The target is an RNase II-type exonuclease C-terminal S1 domain-containing protein from Rhodanobacter thiooxydans, possibly a single domain of it. Its sequence is: MLAPRVGEVFNGAIVEVGHDDPGKGTVIVRDPAVEASVSGAASLPLGADVRVSLVEADPVRRVTRFALAG

The site is a set of strands and adjoining loops, where hydrophobic side chains lie among charged ones. The starting design is an 88-residue minibinder: DDDDDDDDRDIRKVRPLFSVFINFAKRLMRNPGDDSLRSLMQRLAERIKRIARKSKKARRLLRQMLASAATEFDPEVYSFIMSFLSIQ

Predicted starting complex, target first:
Amino acid sequence: MLAPRVGEVFNGAIVEVGHDDPGKGTVIVRDPAVEASVSGAASLPLGADVRVSLVEADPVRRVTRFALAG
Amino acid sequence: DDDDDDDDRDIRKVRPLFSVFINFAKRLMRNPGDDSLRSLMQRLAERIKRIARKSKKARRLLRQMLASAATEFDPEVYSFIMSFLSIQ
Repeated sequence: MLAPRVGEVFNGAIVEVGHDDPGKGTVIVRDPAVEASVSGAASLPLGADVRVSLVEADPVRRVTRFALAG
Repeated sequence: DDDDDDDDRDIRKVRPLFSVFINFAKRLMRNPGDDSLRSLMQRLAERIKRIARKSKKARRLLRQMLASAATEFDPEVYSFIMSFLSIQ
């Protein structure tokens, strides 16, 4: 349950970056094990280990979004 | 498709995907009933396989990582990993 954890920072890896929008992509958070959308830079560092903050978690709409924390 | 420009992107994806995949495989072996983790691993395996089909360089790197894994990990861990990847 991630909704109460908005604002927390997690460790993940950038595994996808948009071809048309390199500021958006996909992060795999290690703990908890989650695949989700990520944004927050002009160009996400594909393949890098990153710290990400949980910026939106809406279980009704099934939306989970992260942003680069660093 | 000719994806020479995408080869660098595919190579960059494979290492972190494999690293995460190994971590998750070990967790799932300790807790086999974790269906959400299993489902995520299935999706990650499909991403890895799709990249390996598309890029010769990424496929070569994956084979190197698998060869290292075969010597570093217990045979049970390696076999479990291979059951998701379906690579001969």

All structures and changes in binding described here are computed predictions, and none is a measurement. At the outset, binder helix 1 runs past target L46, V15, I28 and R30, while helix 2 faces target A33, V34 and E35. Each step makes its swaps in the incumbent, the best binder so far.

Step 1. If D to A at position 3 and F to H at position 24 are introduced, the predicted verdict for binding is severe impairment. Binder D3, in a loop, has no steady target contact, while F24 in helix 1 rests on target I28, R30 and A33. The variant cannot be placed reliably. Losing the hydrophobic ring is a plausible cause in this background, though neither swap is tested alone.

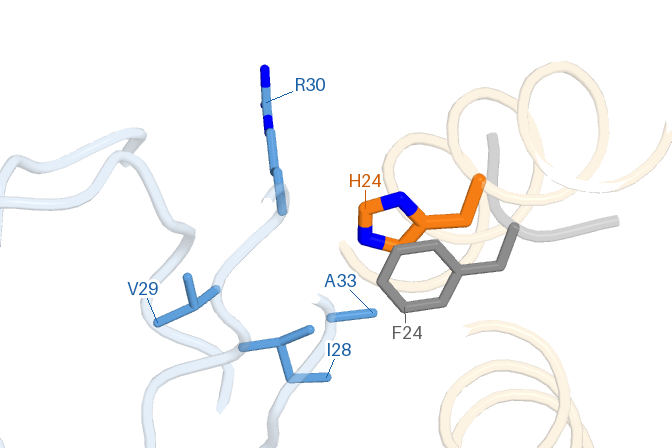
F to H at position 24, with the old side chain gray, the new one orange, and target I28, V29, R30 and A33 blue. The close-ups each come from a single predicted structure, whose polar contacts are dashed; the description keeps to bonds found in a majority of the models.

Step 2. The variant with R to L at position 9 and L to V at position 40 is predicted to bind far more weakly than the incumbent. Binder R9 in helix 1 hydrogen-bonds to the backbone of target V17 and lies against H19 and L46; leucine cannot make that bond and only grazes H19. Binder L40 in helix 2 covers target A33, V34 and E35, whereas the shorter valine scarcely reaches I28, A33 and E35. Both losses probably contribute.

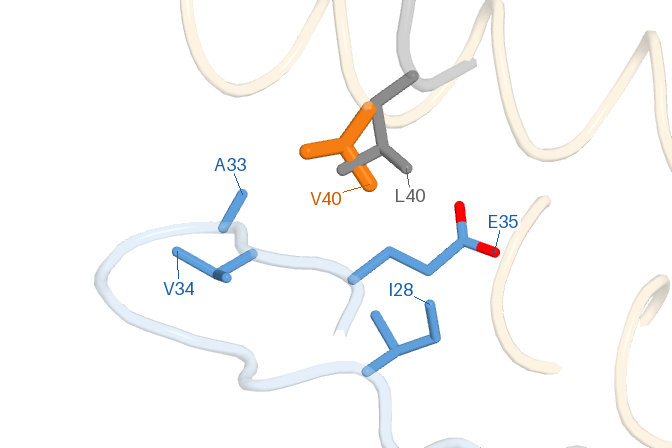
L to V at position 40, beside target I28, A33, V34 and E35.

Step 3. Scoring R to L at position 12 with L to A at position 40 suggests much poorer predicted binding. Binder R12 in helix 1 originally leans on target L46, and the variant has no dependable pose. Alanine is presumably too small to fill leucine's place over target A33, V34 and E35.

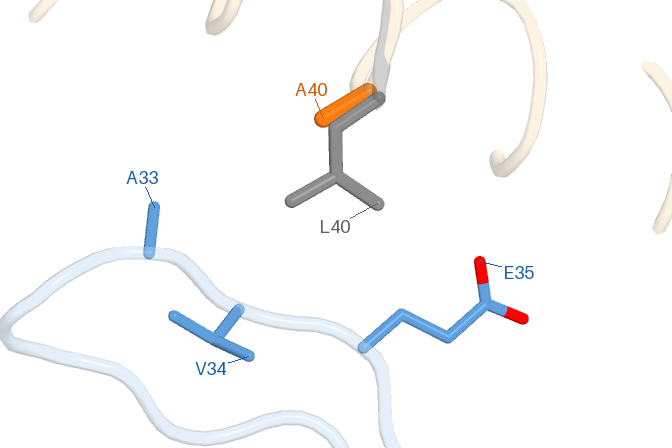
L to A at position 40, laid onto the earlier pose, with target A33, V34 and E35.

Step 4. With D to E at position 6 and L to F at position 40, the computed verdict is a large impairment. Binder D6 has no lasting contact with the target, so suspicion falls on position 40. No trustworthy pose emerges, but a rigid ring may fit badly where leucine sits.

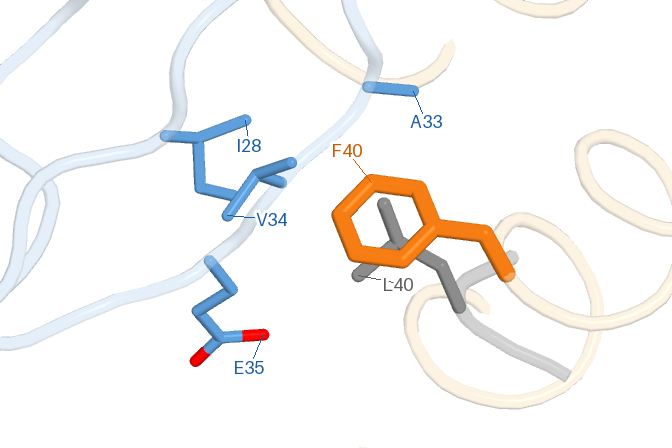
L to F at position 40, near target I28, A33, V34 and E35.

Step 5. The variant carrying L to P at position 17 and L to F at position 40 is modelled as a far weaker binder. Binder L17 ordinarily meets target V15, and the variant finds no convincing placement. Proline lacks the backbone NH that a helix needs, so it may distort helix 1 on top of any trouble from the phenylalanine.

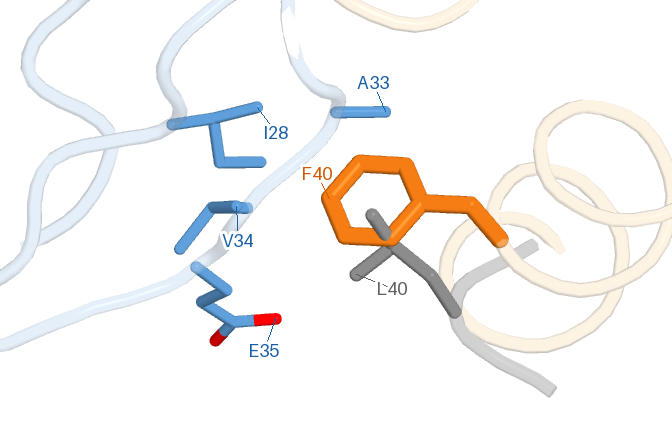
Target I28, A33, V34 and E35 around the L to F swap at position 40.

Step 6. Scoring R to Q at position 9 with V to T at position 20 points to poorer predicted binding. Binder Q9 keeps target L46 but loses H19 and the bond to the V17 backbone. Binder T20 in helix 1 still sits against target I28, now bringing a hydroxyl to a hydrophobic contact. Either the shorter reach or the added polarity could be responsible.

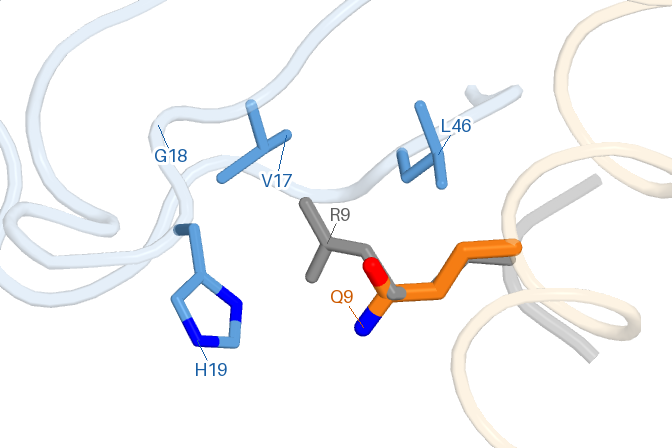
R to Q at position 9, with target V17, G18, H19 and L46.

Step 7. If P to G at position 16 and L to F at position 40 go in, the expected verdict is heavy impairment. Binder P16 in helix 1 lies on target G47 beforehand; afterwards the pose is uncertain. Phenylalanine at position 40 has now fared badly with three different partners, making it the likely common cause.

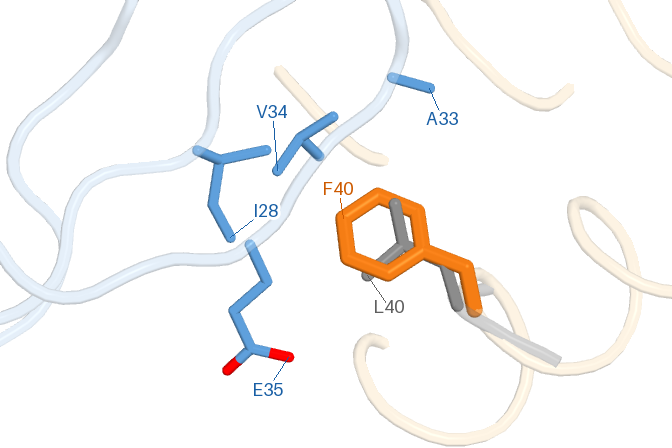
L to F at position 40, overlaid on the earlier pose, with target I28, A33, V34 and E35.

Step 8. The variant with L to Y at position 17, R to K at position 27, L to R at position 40 and L to H at position 44 is a far weaker binder by prediction. In the incumbent, binder R27 in helix 1 bonds to the backbone of target R30, and binder L44 in helix 2 touches target I28. The new contacts cannot be read, but replacing three leucines with more polar residues probably disrupts the hydrophobic centre.

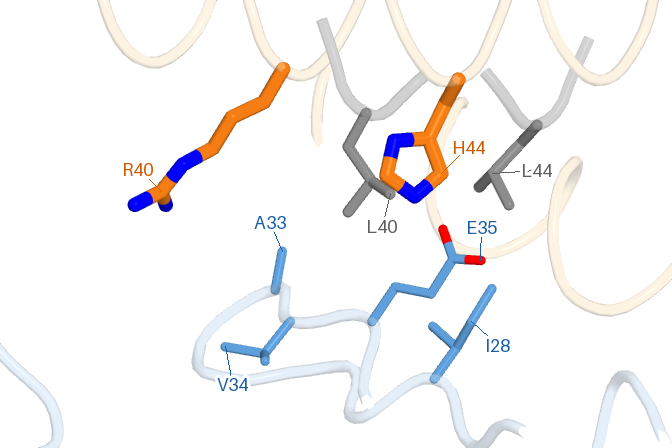
L to R at position 40 and L to H at position 44, with target I28, A33, V34 and E35.

Step 9. Evaluating R to M at position 27 with R to N at position 47 suggests poorer modelled binding. Binder M27 rests on target R30 without the backbone bond. Binder R47 in helix 2 forms salt bridges with target E16 and E35, and the short, neutral asparagine holds neither. The pose shifts: binder R9 gains a bond to target H19, but binder K13 loses its bridge to target E16. Lost charge pairing is a reasonable explanation.

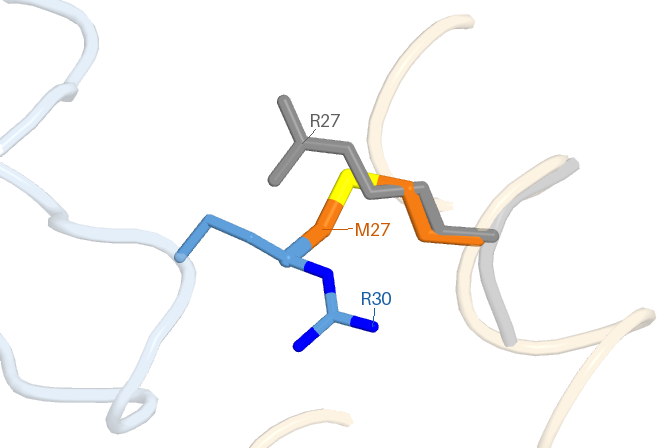
R to M at position 27 beside target R30, with the old binder laid onto the new pose.

Step 10. If R to L at position 12, L to M at position 17, R to F at position 43 and L to Y at position 44 are introduced, the predicted verdict is severe impairment. Binder R43 in helix 2 pairs with target E35, which phenylalanine cannot do, and tyrosine may crowd target I28. Without a reliable pose, the blame cannot be divided. The starting design remains the incumbent.

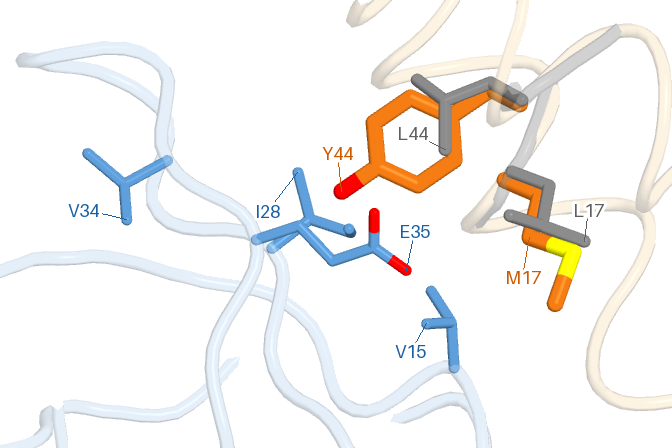
L to Y at position 44 and L to M at position 17, laid onto the earlier pose, with target V15, I28, V34 and E35.

Step 11. The variant with P to G at position 16 and T to R at position 71 is predicted to be a stronger binder than the incumbent. Binder G16 trades proline's packing on target G47 for light contact with A13, V15 and G47, and binder S19 gains a hydrogen bond to target R30. Position 71, in helix 3, has no steady contact before or after. Removing proline may let helix 1 settle differently, a benefit that F40 could have masked in step 7. Both swaps are carried forward.

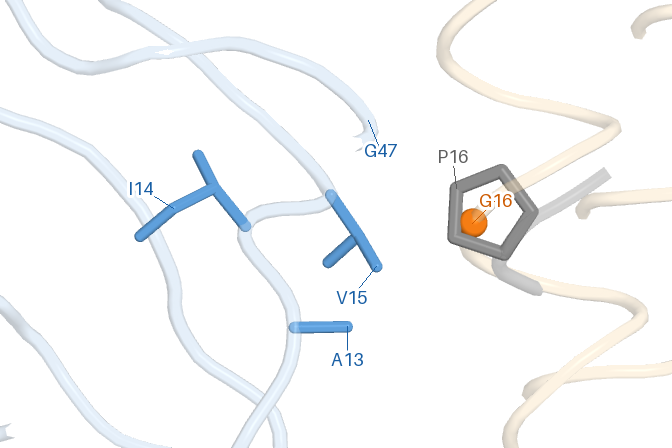
P to G at position 16, facing target A13, I14, V15 and G47.

Step 12. Scoring N to S at position 23, F to H at position 24, R to M at position 27 and L to N at position 44 suggests better predicted binding. Binder S23 lies against target R30 and hydrogen-bonds to it, where asparagine only brushed it. Binder H24 gives up target I28, keeps R30 and A33, and bonds to the backbone of V29 and R30. Binder M27 exchanges a backbone bond for packing on target D31, while binder N44 merely skims target I28 and E35.

The new hydrogen bonds may outweigh the lost packing. Since H24 and M27 each appear in an earlier losing variant, their value may depend on the accompanying swaps. All four enter the incumbent.

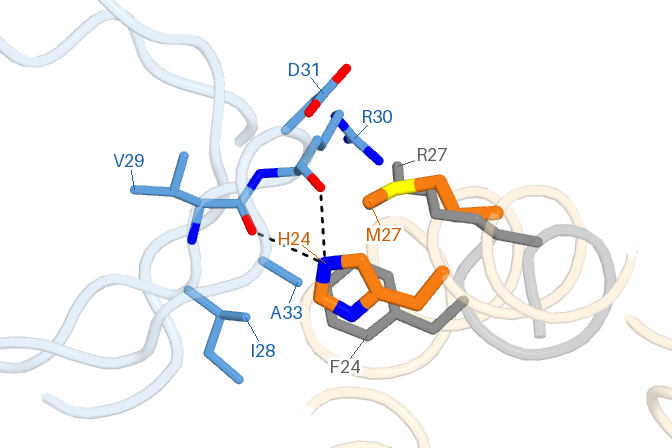
F to H at position 24 and R to M at position 27, with target I28, V29, R30, D31 and A33.

Step 13. Given G to N at position 16, H to Y at position 24, M to W at position 27 and N to I at position 44, the computed verdict is a large impairment. No credible pose is found. Tyrosine is unlikely to reproduce histidine's bonds to the target V29 and R30 backbone, and tryptophan may be too bulky beside target D31, though no swap is isolated.

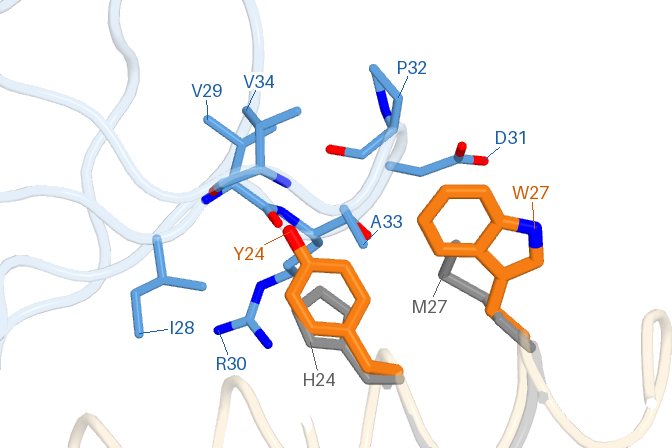
H to Y at position 24 and M to W at position 27, laid onto the earlier pose, with target I28 through V34.

Step 14. The variant with K to N at position 13 and M to D at position 27 is expected to bind far more weakly. Binder N13 in helix 1 keeps target L46 but loses lysine's salt bridge to E16. Binder D27 leaves target D31, perhaps through charge repulsion, and hardly meets R30. Binder V20 loses its packing and S23 its hydrogen bond at target R30, and binder R12 leaves target L46. A regained bridge from binder R47 to target E16 apparently cannot compensate.

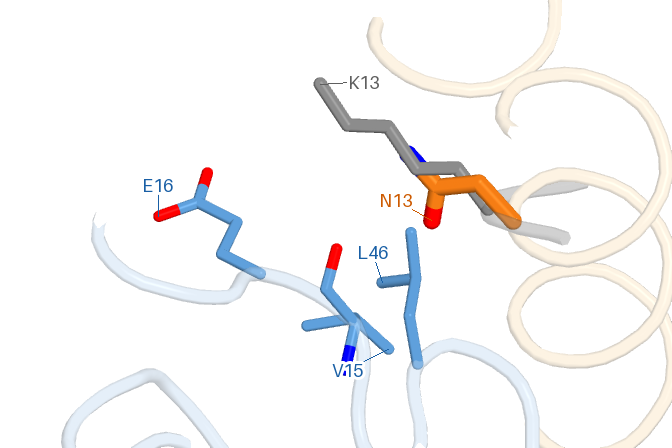
K to N at position 13, with target V15, E16 and L46.

Step 15. Assessing R to G at position 12 with K to P at position 56 suggests better computed binding. Where arginine leans on target L46, binder G12 lightly touches target I14, L46 and G47. Position 56, in helix 3, makes no steady contact either way, and binder R47 recovers its bridge to target E16. Less bulk may ease the approach of helix 1, but the contacts explain the gain only in part. Both swaps are kept.

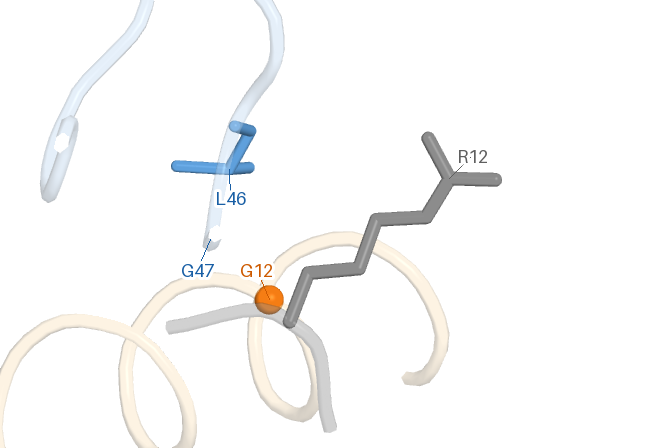
R to G at position 12, next to target L46 and G47.

Step 16. If R to Q at position 9 and K to R at position 13 are introduced, the predicted verdict is essentially no change. Binder R13 preserves lysine's contacts with target E16 and L46, salt bridge included. Binder Q9 loses its predecessor's bonds to target V17 and H19, and binder R47 loses its bridge to target E16. The contacts do not explain why this costs so little. The incumbent stays.

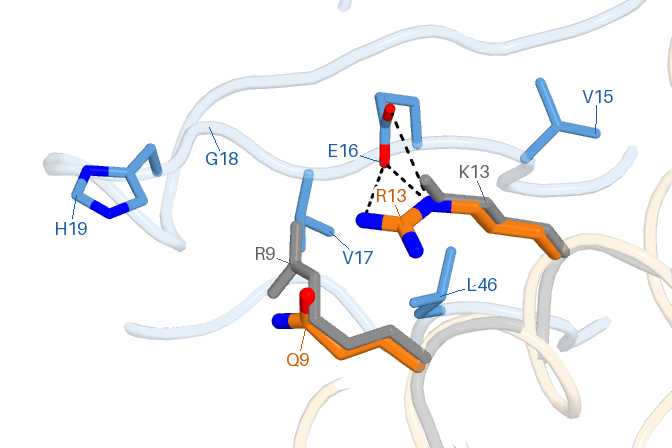
K to R at position 13 and R to Q at position 9, with target V15 through H19 and L46.

Step 17. The variant with K to R at position 13, S to A at position 19, V to Y at position 20 and L to S at position 40 is modelled as a far weaker binder. It has no reliable pose and is dropped. Alanine lacks the hydroxyl that binder S19 offers target R30 and D49, and tyrosine may overfill valine's place among target A13, I28 and R30. Serine also removes hydrophobic cover from target A33. Any of these could matter.

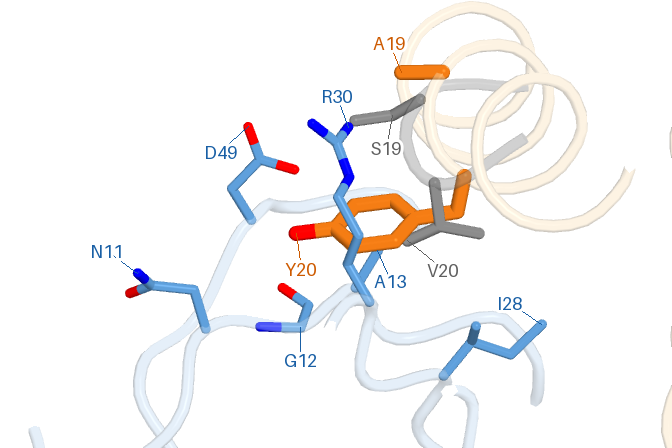
V to Y at position 20 and S to A at position 19, with target A13, I28, R30 and D49.

The best design is the incumbent from step 15, which also carries the swaps of steps 11 and 12. It has a confidently modelled interface and is predicted to bind far better than the start: DDDDDDDDRDIGKVRGLFSVFISHAKMLMRNPGDDSLRSLMQRNAERIKRIARKSPKARRLLRQMLASAAREFDPEVYSFIMSFLSIQ

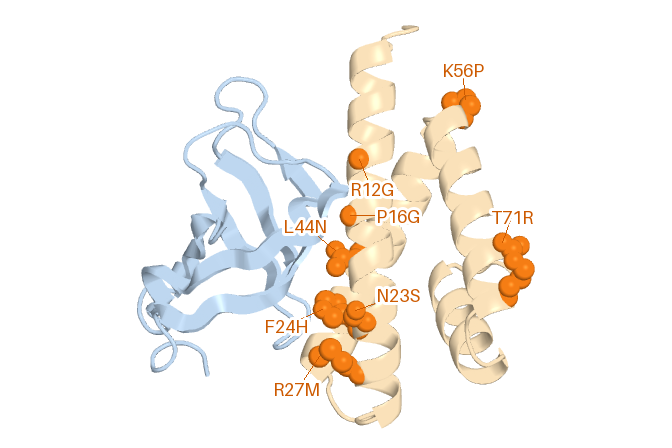
The final complex, with the target pale blue, the binder pale orange, and side chains that differ from the start as orange spheres.

For this target, the predictions favor a centre of moderately sized aliphatic side chains: binder L17 on target V15, binder V20 among target A13, I28 and R30, and binder L40 on target A33. Every variant replacing L40, whether with something smaller, aromatic or polar, fares far worse, though always alongside other swaps.

Around target R30 they favor compact hydrogen-bonding residues, binder S19, S23 and H24, with neutral M27 beside target D31. The acidic target E16 and E35 appear to want long, positive partners: lysine or arginine at binder position 13 and arginine at 47. Binder R9 adds bonds to target V17 and H19, though it may be replaceable. Glycine at binder positions 12 and 16, facing target G47, belongs to the favored combination, with neither tested alone.

The predictions argue against aromatic bulk at binder positions 20 and 40, proline at 17, an acid at 27, and loss of positive charge at 13 or 47, all inferred from swaps made in combination.